# Side-chain chemistry at a nanobody–terminase interface

The helical surface of the terminase considered here poses a problem of mixed chemistry. Aliphatic side chains lie among charged and amide groups, so a binder must cover the nonpolar patches without depriving their polar neighbours of hydrogen bonds. The binder is a nanobody, and each variant is compared with the baseline, the best design up to that point. All structures and changes in binding are computed, not measured.

Terminase target: MAIKKELTKEERVKKEINRLKRIYKDMPKDTLLVVEGLIVEAADLRVRLEDIRKDLDENGYDEMFSQSENQDPYERERPQARRYISMNKNYQSIMKQLGDYVPKIPPEPKKKSDGFDEFVMDR

Starting nanobody: QVQLQESGGGLVQAGGSLRLSCAASGSISNANHVGWYRQAPGKQRELVAHSFHSGYKYYADSVKGRFTISRDNAKNTVYLQMNSLKPEDTAVYYCNANLDDGSGNFYDYWGQGTQVTVSS

This is the structural model for those sequences.
């Protein structure tokens, strides 16, 4: 049985920041300055998502809940499951923005700043 | 649907200061980031500053130490304090916010821009 060193949340965030910086290390200096905030935000979100996912894996996505002592419990989604979904959307948005600084298979980009009712297609 | 409106632009002498404001029609407290971009004639739009939900702030090298981004979530307003202005800061400045408007997805929203002109 192996003994594992457990990293703190801060150490995990720094490790992820360093990983992301290596992906972008060959970008011009001005580009790296622009994306640094996105990298830090993405790293923070990823670590938080990992922790929530571990809890969900260990404790399930649902819980038994009763609104009163005289009512039979029923199954409902845990708040952590909702938080995971919401934070994952934040994370995917930030990662998509980071991806825009790396060459992609284009079609011609369309501006997404004009307001709208429709979903953004992933590229 | 969130709308952004910039104000505070104008003509200023080199070395002077301006404060840009960007009023949002909805909450910006949960934006992934808010920011300012600028576009000079004949050039591509460039990032000036970002302020992230985590509290991190990033600035283009050309404005570091001179510009400060801030926000007032209670007023749904983003600011750009511009000090020690130079002629090369002349541009249209655009406010940007990356928001979930209730659809569950995040989108970039843009203002119409405000002109800043710095004379030598």
């Amino acid at each position: 049985m192996a003994i594992k060193k457990e990293l703190t949340k801060e150490e995990r965030v720094k490790k992820e920041i360093n990983r992301l910086k290596r992906i972008y290390k060959d970008m011009p200096k001005d580009t790296l300055l622009v994306v640094e905030g996105l990298i830090v935000e993405a790293a923070d979100l990823r670590v938080r998502l990992e922790d929530i996912r571990k809890d969900l894996d260990e404790n399930g996505y649902d819980e038994m809940f009763s609104q009163s002592e005289n009512q039979d419990p029923y199954e409902r989604e845990r708040p952590q499951a909702r938080r995971y979904i919401s934070m994952n959307k934040n994370y995917q948005s930030i990662m998509k923005q980071l991806g825009d600084y790396v060459p992609k298979i284009p079609p011609e980009p369309k501006k997404k700043s004009d307001g709208f009712d429709e979903f953004v297609m992933d590229r | 649907q969130v709308q952004l409106q910039e104000s505070g632009g104008g003509l200023v002498q080199a070395g002077g200061s301006l404060r840009l404001s960007c009023a949002a029609s909805g909450s910006i407290s949960n934006a992934n980031h808010v920011g300012w971009y600028r576009q000079a004639p004949g050039k591509q739009r460039e990032l000036v500053a970002h302020s992230f939900h985590s509290g991190y702030k990033y600035y283009a090298d050309s404005v570091k130490g001179r510009f400060t981004i801030s926000r007032d979530n209670a007023k749904n307003t983003v600011y750009l304090q511009m000090n020690s202005l130079k002629p090369e800061d002349t541009a249209v400045y655009y406010c940007n916010a990356n928001l979930d408007d209730g659809s569950g997805n995040f989108y970039d929203y843009w203002g119409q821009g405000t002109q800043v002109t710095v004379s030598s």

Numbering is sequential along each chain and follows no antibody scheme. The starting nanobody has no reliably modelled position on the target.

## The CDR2 and CDR3 loops

The variant with alanine in place of His50, in the binder's CDR2, is predicted to bind less well. Neither it nor the starting design can be placed with confidence, so contacts offer no explanation.

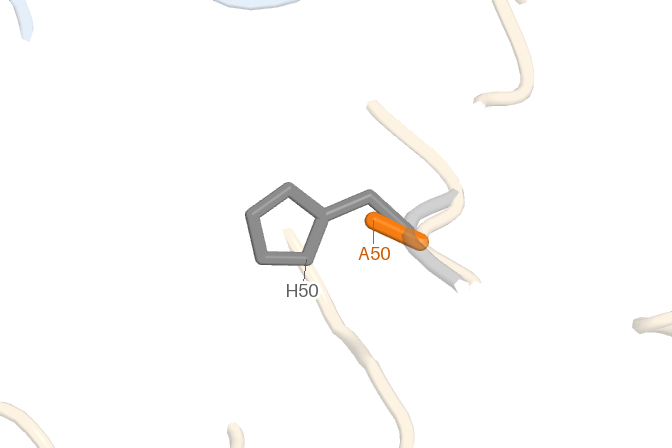
Alanine in place of His50, with the old binder laid onto the new pose and no target residue near enough to draw; in all close-ups, old side chains are gray, new ones orange and target residues blue. These views use one predicted model apiece and draw its polar contacts as dashes; a bond that most other predictions lack is treated as absent in the text.

Modeling suggests that, with aspartate in place of Asn105 in CDR3, the binder gains affinity. A defined pose emerges, although Asp105 itself makes no persistent contact with the target. The added negative charge may act indirectly, perhaps through the shape of the loop. This variant becomes the baseline.

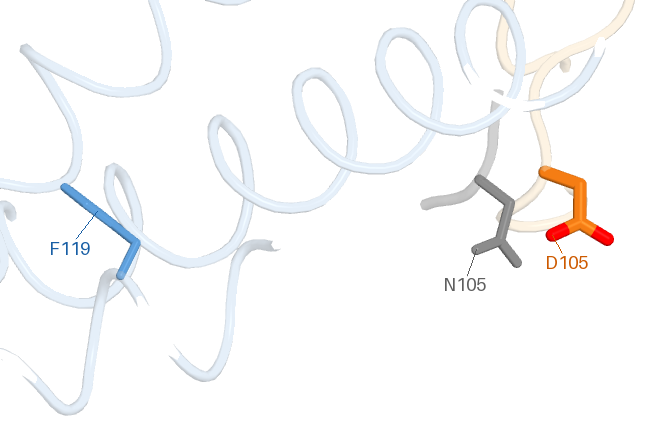
Aspartate in place of Asn105, with target Phe119.

Should asparagine be put in place of Tyr56 in CDR2, recognition of the target is expected to continue about as before. The tyrosine lies against target Gly37 and Val40, whereas the asparagine hydrogen-bonds to target Glu41. The polar contact seems to compensate for the lost packing without surpassing it, and Tyr56 stays.

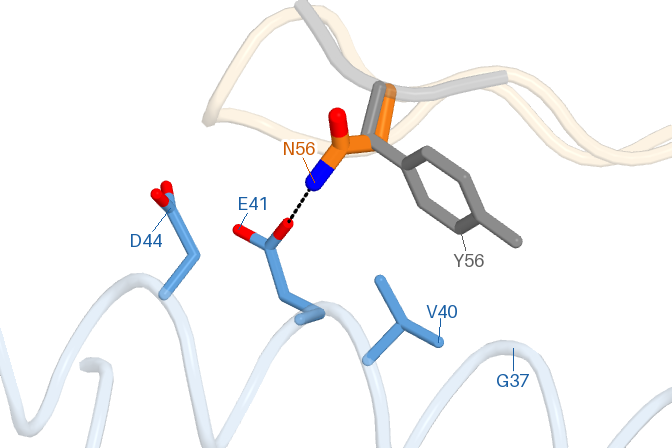
Asparagine in place of Tyr56, with target Gly37, Val40, Glu41 and Asp44.

The predicted outcome of serine in place of His53, in the same loop, is a less stable complex. The histidine only grazes target Glu41 and Asn90, yet with serine the pose becomes uncertain. A side chain this short may be unable to reach the target at all. His53 is retained.

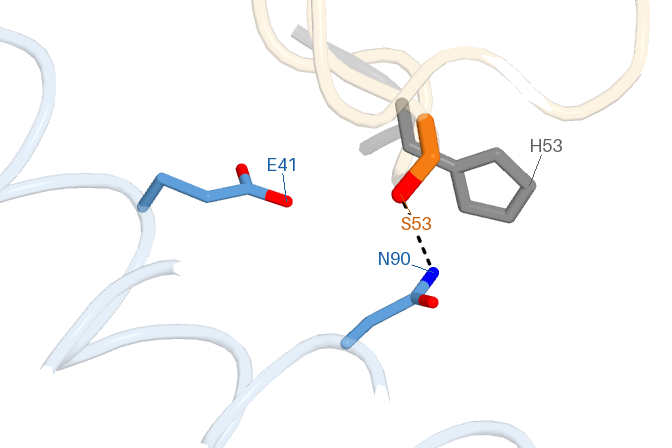
Serine in place of His53, with target Glu41 and Asn90.

## CDR1 and CDR2 against the target helices

For this binder, phenylalanine in place of His33 in CDR1 is computed to hinder binding severely. The histidine hydrogen-bonds to target Gln97, which a phenyl ring cannot do, and the variant has no dependable pose. In this baseline the ring apparently gains nothing to offset that loss, and the replacement is set aside.

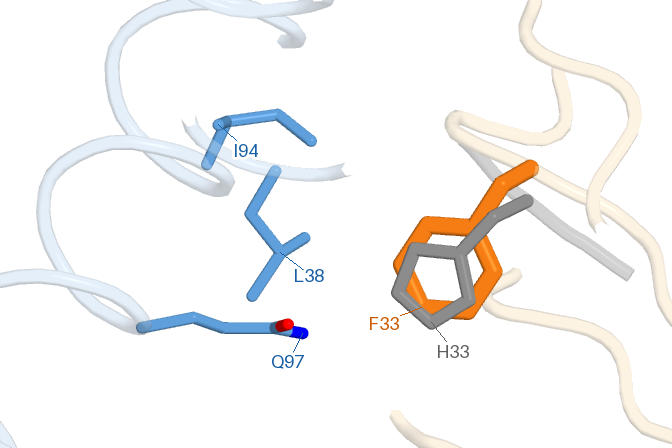
Phenylalanine in place of His33, with target Leu38, Ile94 and Gln97.

Arginine in place of Phe52, in CDR2, is judged highly detrimental to predicted binding. The phenylalanine rests on target Gly37, Leu38 and Glu41, where glycine's lack of a side chain lets a flat ring approach the helix closely. Arginine could in principle pair with Glu41, but no reliable pose is found. A flexible, charged group is probably a poor cover for this patch, and Phe52 remains.

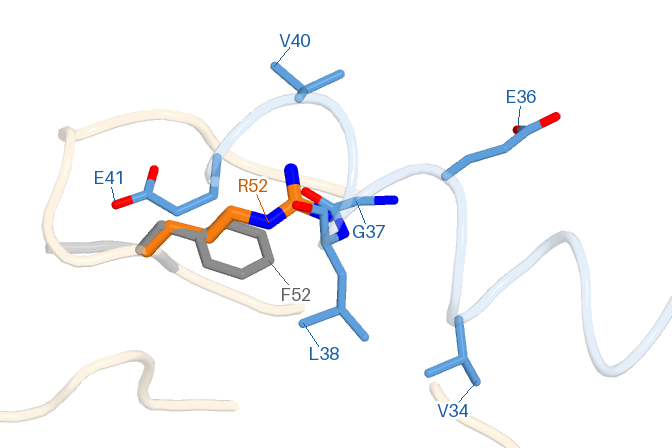
Arginine in place of Phe52, laid onto the earlier pose, with target residues including Gly37, Leu38 and Glu41.

Modeling indicates that, with serine in place of Tyr56, the binder loses much of its affinity. The ring that covers target Gly37 and Val40 is gone, and the pose is no longer well defined. Since asparagine is tolerated here, an aromatic group is not essential; serine may simply be too short to supply either the packing or the bond to Glu41. The baseline stands.

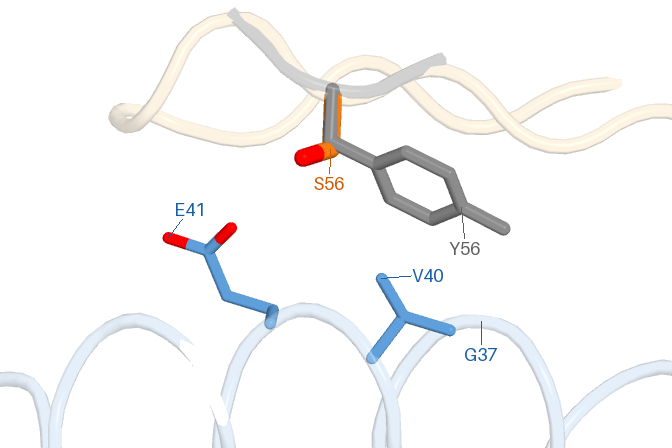
Serine in place of Tyr56, laid onto the earlier pose, with target Gly37, Val40 and Glu41.

Should leucine be put in place of Tyr58 in CDR2, recognition is predicted to improve. The tyrosine hydrogen-bonds to target Glu36 and packs against it and Gly37. Leucine exchanges these contacts for one with target Leu33, while binder Phe106 comes to rest on target Asn90. The aliphatic pairing, perhaps with a small resettling of the binder, seems worth more than the hydrogen bond. Leu58 joins Asp105 in the baseline.

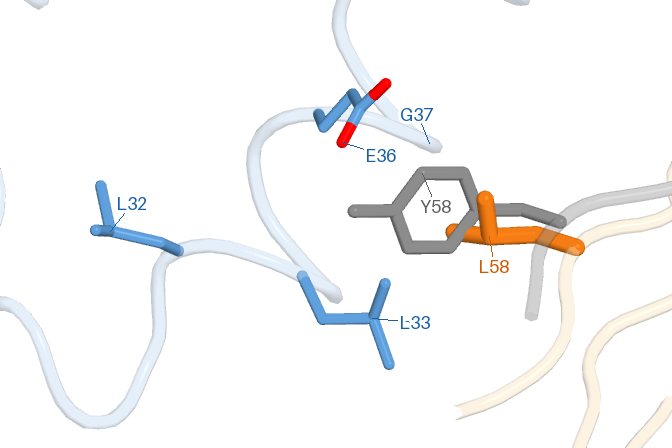
Leucine in place of Tyr58, with target Leu32, Leu33, Glu36 and Gly37.

The computed outcome of asparagine in place of Phe52 is a greatly destabilized complex. The variant cannot be positioned reliably, presumably because a small polar amide cannot replace the ring's broad contact with target Gly37, Leu38 and Glu41. It is not carried forward.

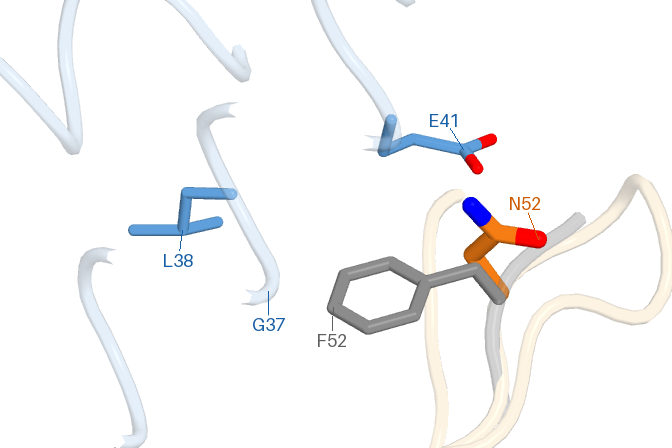
Asparagine in place of Phe52, laid onto the earlier pose, with target Gly37, Leu38 and Glu41.

## CDR1 and the helix bearing target Asn90

In this binder, glycine in place of Asn30 in CDR1 is expected to hinder binding. Both residues merely brush target Asn90, so the contacts do not account for the difference. Glycine may make the loop too flexible, and Asn30 is kept.

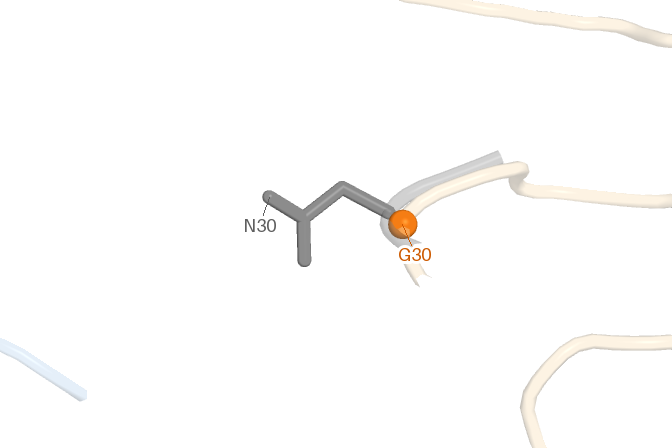
Glycine in place of Asn30, with no target residue near enough to draw.

The variant with aspartate in place of Asn32 is predicted to bind far less well. The asparagine hydrogen-bonds to target Asn90 and Ser93 and packs against Asn90 and Ile94, whereas the variant has no trustworthy pose. Aspartate has nearly the same shape, which points to chemistry as the cause: it lacks the amide's hydrogen-bond donor and would bring a charge against nonpolar Ile94. Asn32 stays.

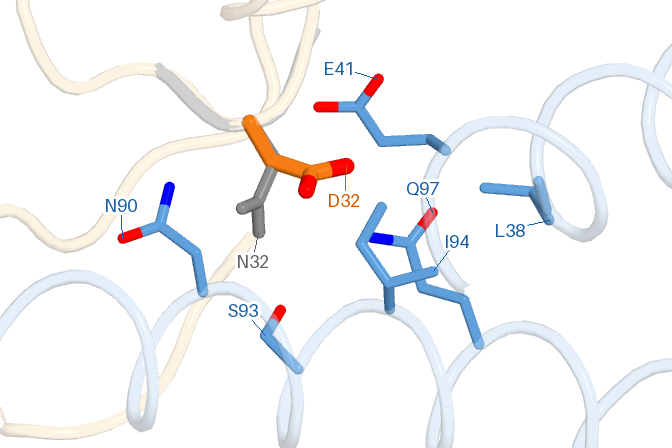
Aspartate in place of Asn32, laid onto the earlier pose, with target residues including Asn90, Ser93 and Ile94.

Modeling suggests that, with phenylalanine in place of His33 on the present baseline, the binder gains affinity. The hydrogen bond to target Gln97 gives way to packing on target Leu38. Binder Asn30 acquires a backbone hydrogen bond to target Asn90, while binder Asn32 ceases to pack on that residue. The same replacement was strongly unfavorable earlier, and the two backgrounds differ only at position 58. Leu58 may therefore let the binder sit so that the ring finds a nonpolar partner. Phe33 enters the baseline.

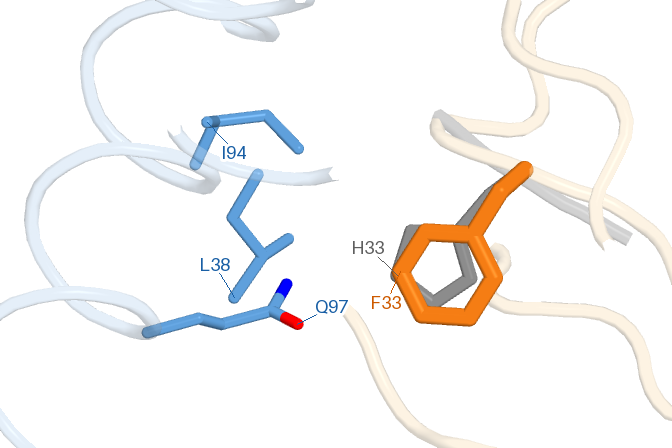
Phenylalanine in place of His33 in the Leu58 background, with target Leu38, Ile94 and Gln97.

## The ring positions of CDR2

Should histidine be put in place of Phe52, recognition is expected to deteriorate sharply. Histidine preserves a flat ring, yet no secure pose results. Being smaller and more polar, it probably makes a poor substitute against target Gly37, Leu38 and Glu41, and the baseline is unchanged.

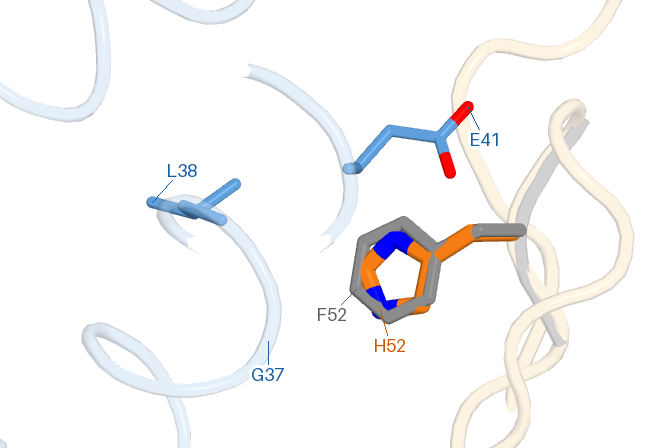
Histidine in place of Phe52, laid onto the earlier pose, with target Gly37, Leu38 and Glu41.

The modelled outcome of glutamine in place of Phe52 is a much less stable complex. Glutamine reaches further than asparagine, but the binder's placement is again uncertain. Length evidently does not make up for the missing nonpolar face, and the variant is discarded.

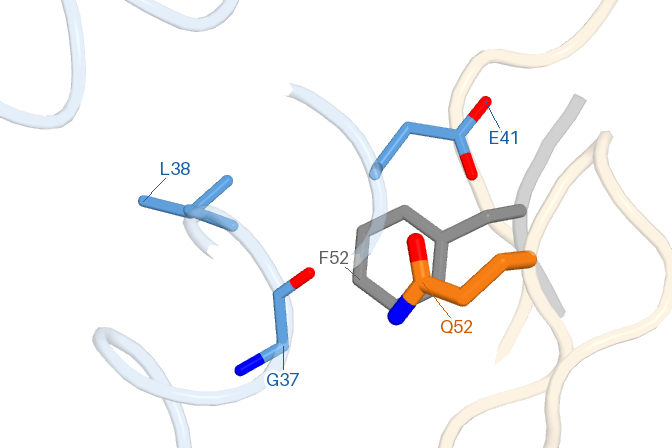
Glutamine in place of Phe52, with target Gly37, Leu38 and Glu41.

For this binder, leucine in place of Phe52 is predicted to hinder binding greatly. Leucine is nonpolar, yet it too leaves the pose unresolved. Taken together, the replacements suggest that the target surface around Gly37 needs a side chain that is at once large, flat and hydrophobic. Phe52 is retained.

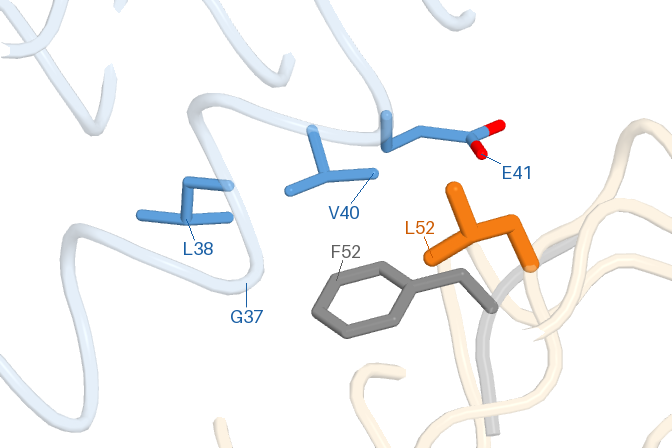
Leucine in place of Phe52, with target Gly37, Leu38, Val40 and Glu41.

Tyrosine in place of His53 is judged beneficial to predicted binding. Where histidine makes only a glancing contact with target Glu41, tyrosine packs against target Leu45, Met87 and Asn90, spanning two helices. Binder Ser54 also gains a backbone hydrogen bond to target Arg48, although binder Phe33 loses its packing on Leu38. The order of serine, histidine and tyrosine suggests that this position rewards size and reach. Tyr53 is adopted into the baseline.

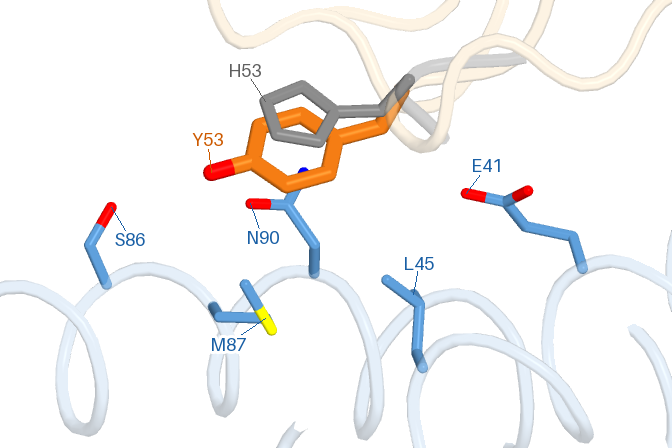
Tyrosine in place of His53, with target residues including Leu45, Met87 and Asn90.

Modeling indicates that, with tyrosine back in place of Leu58, the binder loses affinity. The tyrosine keeps the contact with target Leu33, packs on Glu36 and Gly37, and hydrogen-bonds to Glu36; binder Phe33 and Phe52 also regain target Leu38. These added contacts do not explain the loss, but leucine is now preferred in two backgrounds, and it stays.

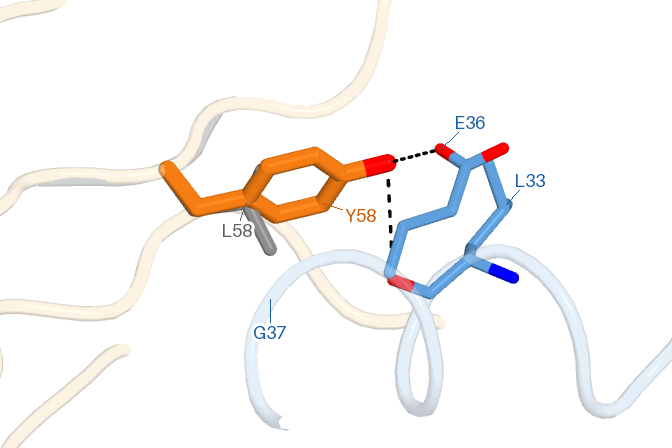
Tyrosine in place of Leu58, with target Leu33, Glu36 and Gly37.

## The interface as a whole

The best design carries Phe33, Tyr53, Leu58 and Asp105. It is predicted to bind far better than the starting nanobody, with a confidently modelled interface.

Final nanobody: QVQLQESGGGLVQAGGSLRLSCAASGSISNANFVGWYRQAPGKQRELVAHSFYSGYKLYADSVKGRFTISRDNAKNTVYLQMNSLKPEDTAVYYCNANLDDGSGDFYDYWGQGTQVTVSS

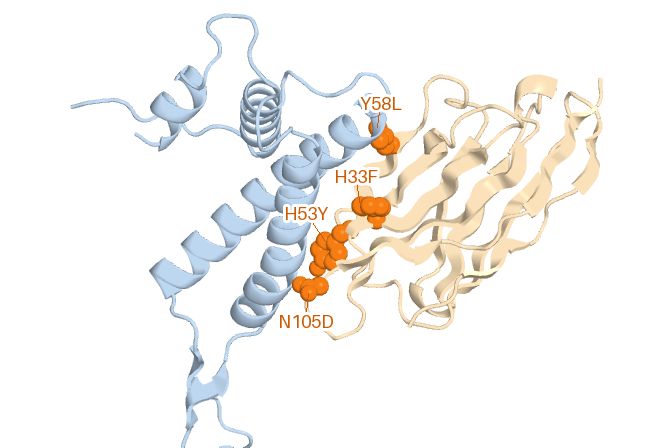
The final complex, with the target pale blue, the binder pale orange and the side chains that differ from the start as orange spheres.

Along the target helix from Leu33 to Arg48, the predictions favor close, largely nonpolar packing. They call for phenylalanine at binder position 52 over target Gly37 and Glu41, leucine at 58 against Leu33, and tyrosine at 53 bridging Leu45 and Met87. Position 56 accepts either tyrosine against target Val40 or asparagine bonded to Glu41.

On the neighbouring helix they favor a neutral amide at binder position 32, bonded to target Asn90 and Ser93. Phenylalanine at 33, which ends up against target Ile94, is favored only with Leu58 present. Aspartate is preferred to asparagine at 105, despite making no lasting contact.

Four further binder residues contribute contacts but were never varied. Framework Leu47 packs on target Leu33 and Val34, Ser54 bonds to Glu41 and Arg48, Asn98 bonds to Gln97, and Phe106 lies against Lys89 and Ser93.

The predictions argue against polar, charged or aliphatic substitutes for binder Phe52, and against aspartate at 32. They also disfavor shrinking side chains to glycine at 30, alanine at 50, or serine at 53 or 56.